A minibinder against a Rhynchospora LRR protein

The target is the R13L1/DRL21-like LRR repeat region domain-containing protein from Rhynchospora, possibly one domain of it: MYADSRALSLISDIGQLTDLQELNVFHVRKERGYKITELKNMRMLSGELRIMGIENVSNKEEARDANLTEKKNIDILGLYHEPSNKPDSREILQALQPHPDLKELIISGYEGCSLPEWFQELTSIQKIIVENCPKLESMAGLPPILEKLSIQKCSKELMEQCSEIGAQWLNIKHVQRIFVGEQQIK

The starting binder is: SIKERIKLVKEVVEEMLKEVEEEGGEKFSKKQVEKLKKILELTKKPPEKTTPEEVNKIFYLLYNLQ

The predicted pose of the binder on its target:
Amino acid sequence: MYADSRALSLISDIGQLTDLQELNVFHVRKERGYKITELKNMRMLSGELRIMGIENVSNKEEARDANLTEKKNIDILGLYHEPSNKPDSREILQALQPHPDLKELIISGYEGCSLPEWFQELTSIQKIIVENCPKLESMAGLPPILEKLSIQKCSKELMEQCSEIGAQWLNIKHVQRIFVGEQQIK
Amino acid sequence: SIKERIKLVKEVVEEMLKEVEEEGGEKFSKKQVEKLKKILELTKKPPEKTTPEEVNKIFYLLYNLQ
């Protein structure tokens, strides 16, 4: 019902508002005027940006055209996936590399088996939340300096491996504070 | 243009609020109605006089209406 509201039509082609500074939430849709590519020229976006509906990104070229690497004023980025059967989840997330000045990253619902390579390029990052990533098998590739890591609602196997005696410990032990589920383990 | 878009926003928001009053408001929550009323307030002055800060506020409210 509310997805068909006249309010939705008012935000079509939002990318034409290139001077817009606050968006907070952007819902990706497959229809023209609502694709992730609307973000391409919105370089003035600042503060927090949560991108919902990443499963509706058609391919890595569309993802790259969002131009998140040029959005230097965004401090907090959230990338949210709903369940899909798309086989290219990692390629799409890899193409959504944000600006290296980013301070907080939330990855939710990601269906890939490994973290994107650009996590290592996040030189200003303070906090990473990885949640509801059912196929994630490894925490390898985290930024070398990170204040807080939260791992929530991932597979039982991955979460159990994120203990001091678990297989993932060498991948996460450098982080200052680590939360797995509701427990702070470091 | 932004001017034309703001004029359209005002018209559509006015229609939505009239429907809320006439139909009992089942389409929109109380928080959504509050946001719609704030958008209407911000669009009362001519679009030519709407500051960039006010434009940002209008579209922030629209995008977060859901």
């Amino acid at each position: 019902m509310y997805a068909d509201s006249r309010a939705l039509s008012l935000i079509s082609d939002i990318g034409q508002l290139t001077d817009l500074q606050e968006l907070n939430v952007f819902h990706v849709r497959k229809e023209r005027g609502y694709k992730i590519t609307e973000l391409k020229n919105m370089r003035m976006l600042s503060g927090e940006l949560r991108i919902m509906g990443i499963e509706n990104v058609s391919n890595k070229e569309e993802a790259r055209d969002a131009n998140l690497t040029e959005k230097k004023n965004i401090d907090i980025l959230g990338l949210y996936h709903e369940p899909s059967n798309k086989p290219d989840s990692r390629e799409i997330l890899q193409a959504l590399q944000p600006h290296p000045d980013l301070k907080e990253l939330i990855i939710s619902g990601y269906e890939g088996c490994s973290l994107p390579e650009w996590f290592q390029e996040l030189t200003s990052i303070q906090k990473i939340i990885v949640e509801n990533c059912p196929k994630l098998e490894s925490m390898a590739g985290l930024p070398p300096i990170l204040e807080k890591l939260s791992i929530q609602k991932c597979s039982k196997e991955l979460m159990e491996q994120c203990s001091e005696i678990g297989a993932q410990w060498l991948n996460i032990k450098h982080v200052q504070r680590i939360f797995v589920g509701e427990q702070q383990i470091k | 243009s932004i001017k034309e878009r703001i004029k359209l926003v005002k018209e559509v928001v006015e229609e939505m609020l009239k429907e809320v009053e006439e139909e009992g408001g089942e389409k929109f929550s109380k928080k959504q109605v509050e946001k719609l009323k704030k958008i209407l307030e911000l669009t009362k002055k001519p679009p030519e006089k709407t500051t960039p800060e006010e434009v940002n506020k209008i579209f922030y409210l629209l995008y977060n209406l859901q």

All structures and effects here are computed predictions, unconfirmed by experiment.

The first mutant changes Leu8 to Gln in the binder's first helix, and computed binding goes up sharply. Leu8 rests against target Leu10, which Gln8 only grazes. Elsewhere, binder Asn56 gains a hydrogen bond to the backbone of target Asn24, and several packing contacts come and go, so the benefit may lie in a resettled interface. This mutant becomes the template, the best design so far, on which further mutations are made.

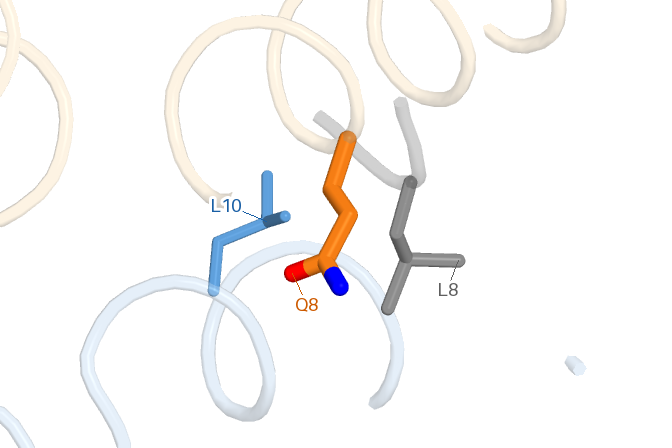
Leu8 to Gln beside target Leu10, with the old side chain gray, the new one orange and target residues blue. These views use one predicted model apiece and draw its polar contacts as dashes; the text goes by what most predictions agree on, which may be fewer bonds.

With Pro47 to Ala, in a binder loop, computed binding goes far down. The proline has no lasting contact with the target, yet the mutant cannot be placed reliably. Lost loop rigidity is conceivable, but the contacts offer no explanation.

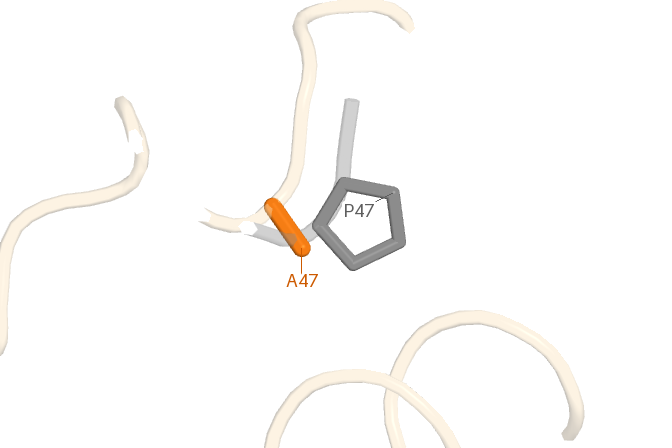
Pro47 to Ala, overlaid on the template's pose, with no target residue near enough to draw.

Arg5 to Thr, in the first helix, also sends computed binding steeply down. The arginine donates hydrogen bonds to the backbone of target Leu10 and Ser12 and lies against target Leu17. Threonine is probably too short to do this, and no dependable complex emerges.

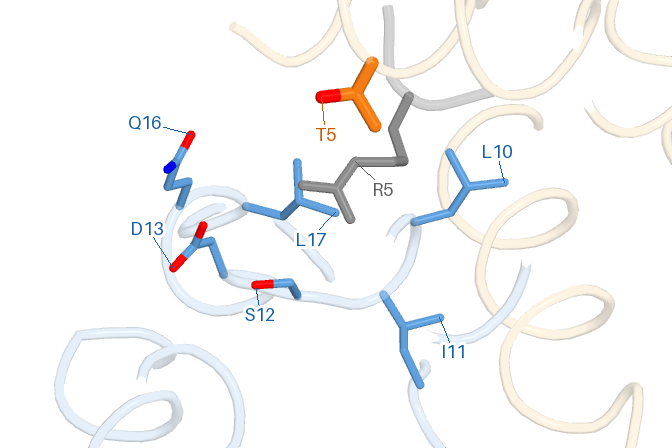
Arg5 to Thr near target Leu10, Ser12 and Leu17.

When Arg5 goes to Phe instead, computed binding again goes down heavily. The ring keeps the contact with target Leu17 but forms neither hydrogen bond, and binder Asn56 loses its bond to the target backbone. Nonpolar bulk alone appears insufficient here.

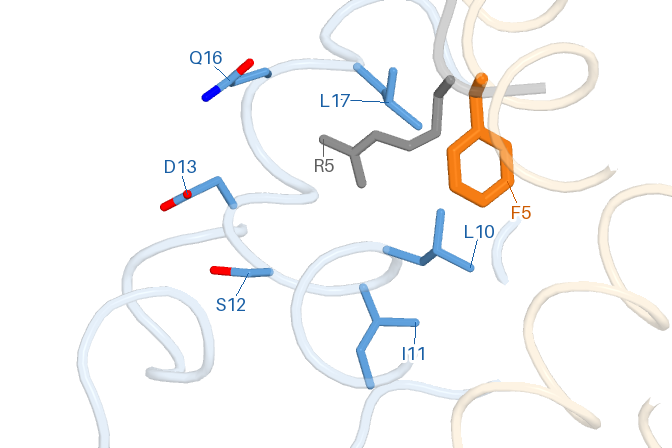
Arg5 to Phe near target Leu10, Ser12 and Leu17.

Glu19 to Asp in the first helix, with Gln32 to Asp in the second, makes computed binding go up. The shorter acid at 19 retains the salt bridge to target Arg6, against which binder Met16 now packs. Neither residue at 32 touches the target consistently. The two effects cannot be separated, and both mutations enter the template.

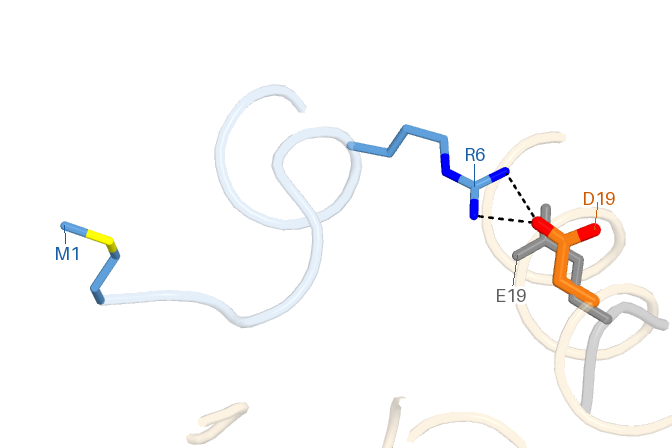
Glu19 to Asp, with target Met1 and Arg6.

A mutant combining Ile2 to Met, Phe28 to Tyr and Asn56 to Lys takes computed binding a long way down. Met2 keeps target Leu17 but loses target Asp19 and Leu20, while Tyr28, in a loop, adds a hydrogen bond to target Asp4. In the third helix, Lys56 gives up both of the asparagine's hydrogen bonds to target Asn24 and lies by target Asp19 and Leu20. That loss is a plausible cause, though not an isolated one.

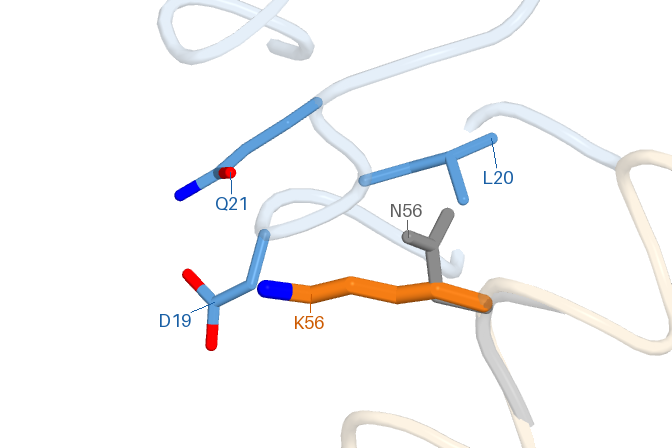
Asn56 to Lys near target Asp19, Leu20 and Gln21, with the old binder overlaid on the new pose.

Computed binding goes down with Val12 to Ala and Phe28 to His. Val12, in the first helix, touches target Arg6 and Leu10, whereas alanine reaches only Leu10. His28 loses the phenylalanine's contact with target Asp4. Thinner packing at either site could be responsible.

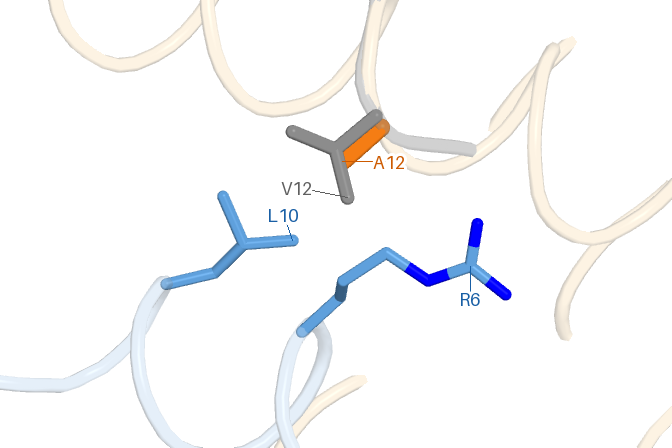
Val12 to Ala beside target Arg6 and Leu10.

Leu62 to Met and Leu65 to Phe, late in the third helix, drive computed binding far down. Leu62 nestles against target Leu10 and Ile11, and Leu65 brushes target Tyr2 and Ala7. The mutant's position is uncertain, which suggests that shape matters here even among nonpolar side chains.

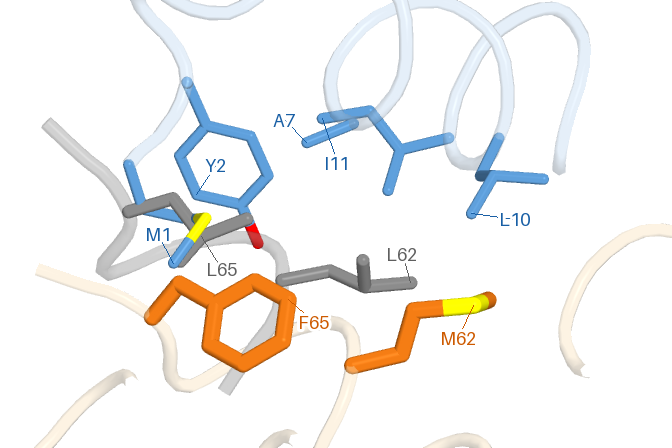
Leu62 to Met and Leu65 to Phe near target Tyr2, Ala7, Leu10 and Ile11.

Pairing Arg5 to Thr with Val12 to Arg makes computed binding go down severely, leaving no credible arrangement. Position 12 now puts a positive charge near target Arg6, which may be repulsive. However, Thr5 was already very costly alone, so little can be concluded about Arg12.

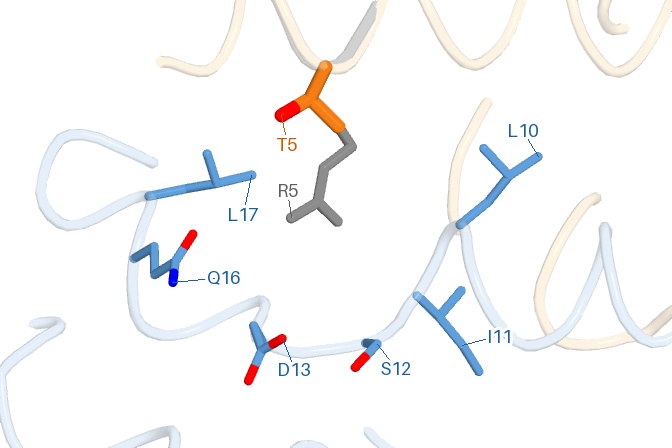
Arg5 to Thr near target Leu10, Ser12 and Leu17, overlaid on the template's pose.

For Asn56 to Ser alone, computed binding goes down. Serine keeps one hydrogen bond to target Asn24, but its bond to the target backbone shifts from Asn24 to Leu23. It packs only against target Glu22, where asparagine spans Glu22 through Asn24. The longer amide seems to fit this loop more fully.

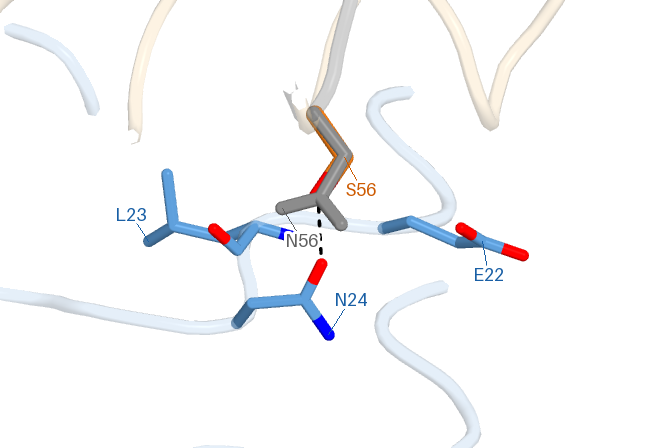
Asn56 to Ser beside target Glu22, Leu23 and Asn24.

The next mutant has Arg5 to Tyr and Tyr63 to Thr, and its computed binding goes down. Tyr5 preserves the hydrogen bond to target Leu10 and packs against target Leu10, Ile14 and Leu17, but loses the bond to Ser12. In the third helix, Tyr63 covers target Ile11, Val25, Phe26 and His27, of which threonine retains only His27. Either loss could matter.

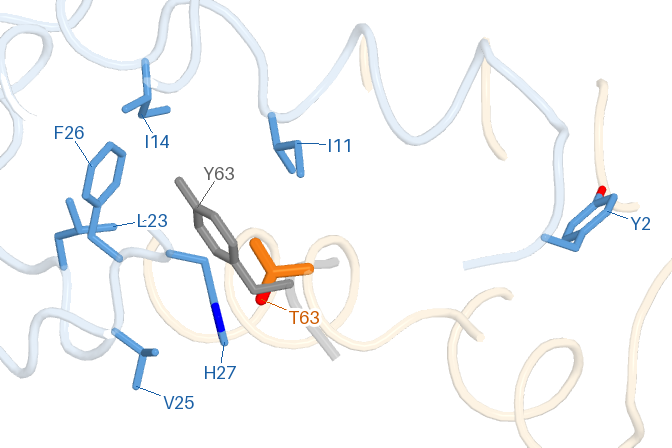
Tyr63 to Thr near target Ile11, Val25, Phe26 and His27.

Val12 to Leu with Val55 to Gln sends computed binding sharply down, and the complex becomes ill-defined. Leucine may crowd the space that Val12 fills by target Arg6 and Leu10. Glutamine, in the third helix, replaces a nonpolar group that skims target Leu20, and may also contribute.

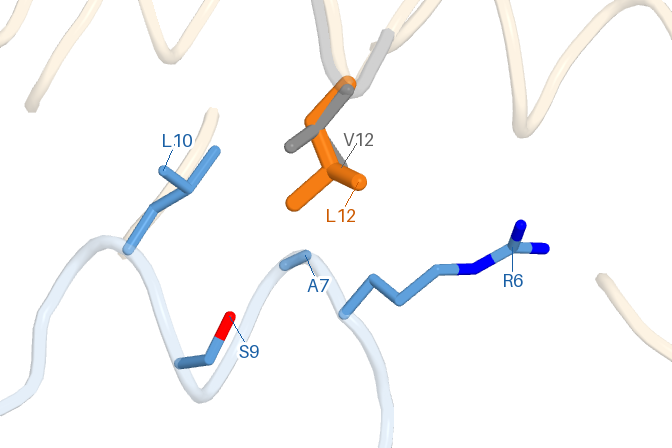
Val12 to Leu near target Arg6, Ala7 and Leu10.

With Lys27 to Pro, Pro52 to Gln and Asn56 to Arg, computed binding holds about level. The loop mutation at 27 removes a salt bridge to target Asp4 along with a like charge near target Arg6. Gln52 trades contact with target Glu22 for a hydrogen bond to the backbone of target Gln21. Arg56 loses the backbone bond to target Asn24 but keeps the other bond and the packing, and pairs with Glu22. Gains and losses may cancel, and the template stays.

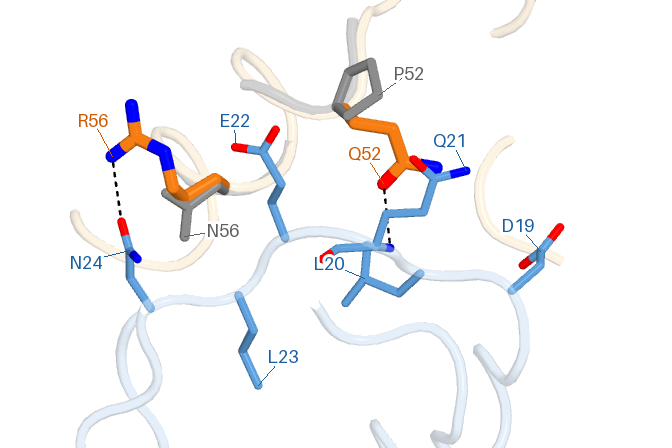
Asn56 to Arg and Pro52 to Gln near target Gln21, Glu22 and Asn24.

Under Arg5 to Gln, Val9 to His and Leu65 to Phe, computed binding goes far down. No trustworthy placement remains. The first two mutations disturb the binder's hold on target Leu10, shortening a hydrogen bond donor and replacing a small nonpolar neighbor with a polar ring. Phe65 features in an earlier large loss, but is never tested alone.

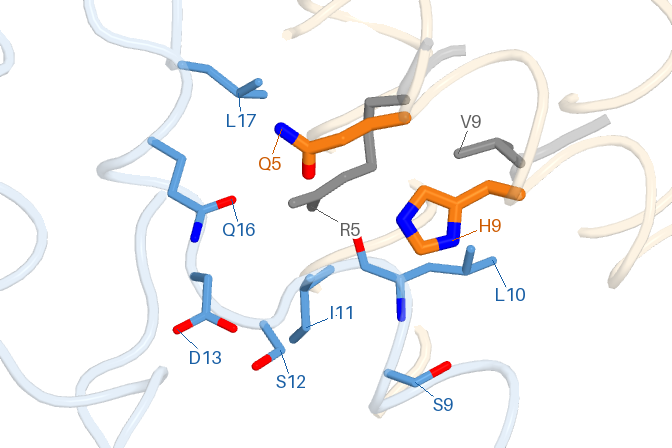
Arg5 to Gln and Val9 to His near target Leu10 and Ser12, overlaid on the template's pose.

Glu15 to Tyr and Asn56 to Asp likewise bring computed binding steeply down, without a reliable structure. Tyrosine cannot supply the salt bridge from binder Glu15 to target Arg6. Aspartate cannot donate hydrogen bonds as asparagine does, and would place a negative charge beside target Glu22.

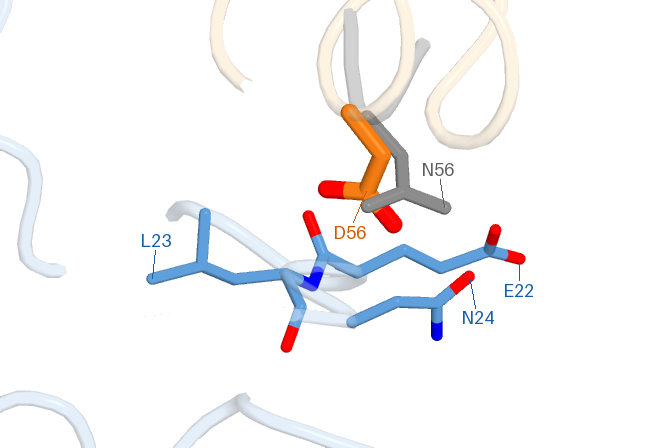
Asn56 to Asp near target Glu22, Leu23 and Asn24, overlaid on the template's pose.

Computed binding goes down greatly when the third helix carries Pro52 to Tyr, Asn56 to Ala and Phe59 to His. The binder finds no convincing position. Tyr52 adds bulk by target Glu22, and Ala56 has no side-chain hydrogen bonds to offer. His59 is probably a poorer match than phenylalanine for nonpolar target Ile14, Leu17 and Leu23.

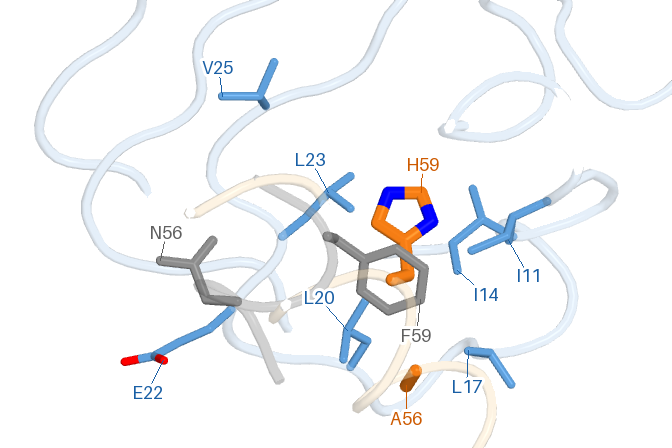
Phe59 to His and Asn56 to Ala near target Ile14, Leu17, Glu22 and Leu23.

Lys35 to Leu, Pro47 to Ala and Gln66 to Val together make computed binding go up. Positions 35, in the second helix, and 47 have no persistent target contact before or after. At the binder's C-terminus, Val66 exchanges a backbone hydrogen bond with target Ala3 for packing against target Ala7 and Leu8. Binder Met16 and Leu65 also settle against Ala7. This nonpolar cluster may explain the gain, though no mutation is isolated. Ala47, so costly earlier, is tolerated in this setting, and all three join the template.

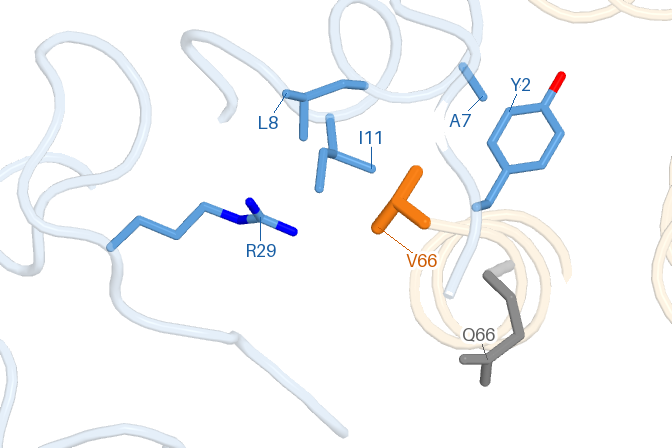
Gln66 to Val near target Ala7, Leu8 and Ile11, with the old binder overlaid on the new pose.

With Asp19 to Tyr and Tyr63 to Leu, computed binding goes far down and the binder's placement is again doubtful. The first mutation removes an acid paired with target Arg6. The second removes the ring spanning target Ile11 and Val25 through His27, which leucine is unlikely to cover as well.

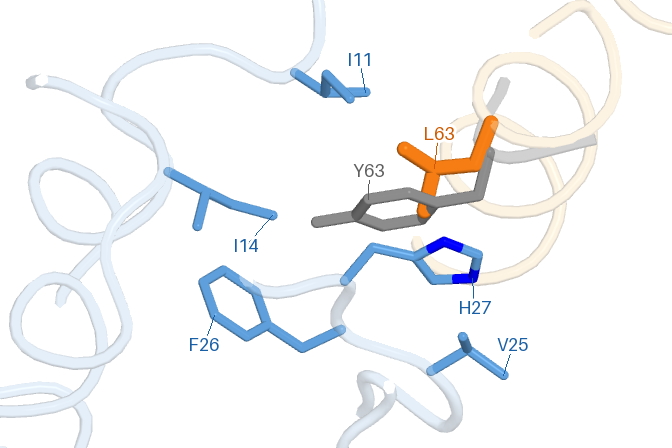
Tyr63 to Leu near target Ile11, Val25, Phe26 and His27, overlaid on the template's pose.

The best design overall carries Leu8 to Gln, Glu19 to Asp, Gln32 to Asp, Lys35 to Leu, Pro47 to Ala and Gln66 to Val. Its interface is confidently predicted, and its computed binding is far above that of the starting binder.

Its sequence is: SIKERIKQVKEVVEEMLKDVEEEGGEKFSKKDVELLKKILELTKKPAEKTTPEEVNKIFYLLYNLV

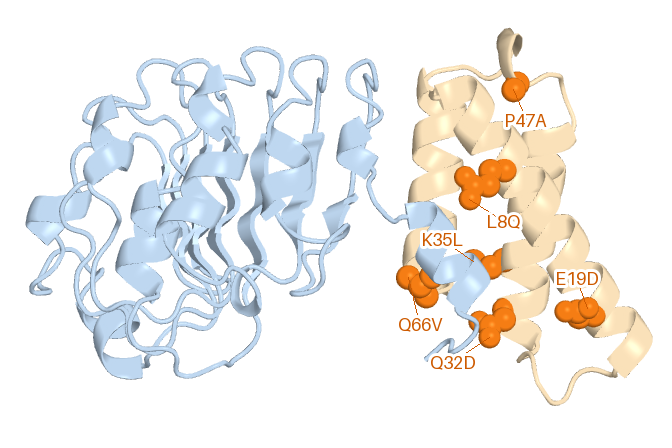
The final complex, with the target pale blue, the binder pale orange and side chains that differ from the start as orange spheres.

Against this target, the predictions favor a nonpolar face with polar anchors, carried mainly by the binder's first and third helices. Binder Val9, Val12 and Leu62 surround target Leu10, and Met16, Leu65 and Val66 gather at target Ala7. Aromatic rings at binder positions 59 and 63 cover the surface around target Ile14 and Val25, respectively. The anchors are binder Arg5, bonded to the backbone of target Leu10 and Ser12, acids at 15 and 19 facing target Arg6, and Asn56, bonded to target Asn24. Glutamine is favored over leucine at binder position 8.

The clearest things to avoid, on single-mutation evidence, are a short or purely nonpolar side chain at 5 and serine at 56. Combined mutants argue more tentatively against resizing Val12, removing either acid, replacing the rings at 59 and 63, or placing an acid at 56 or phenylalanine at 65.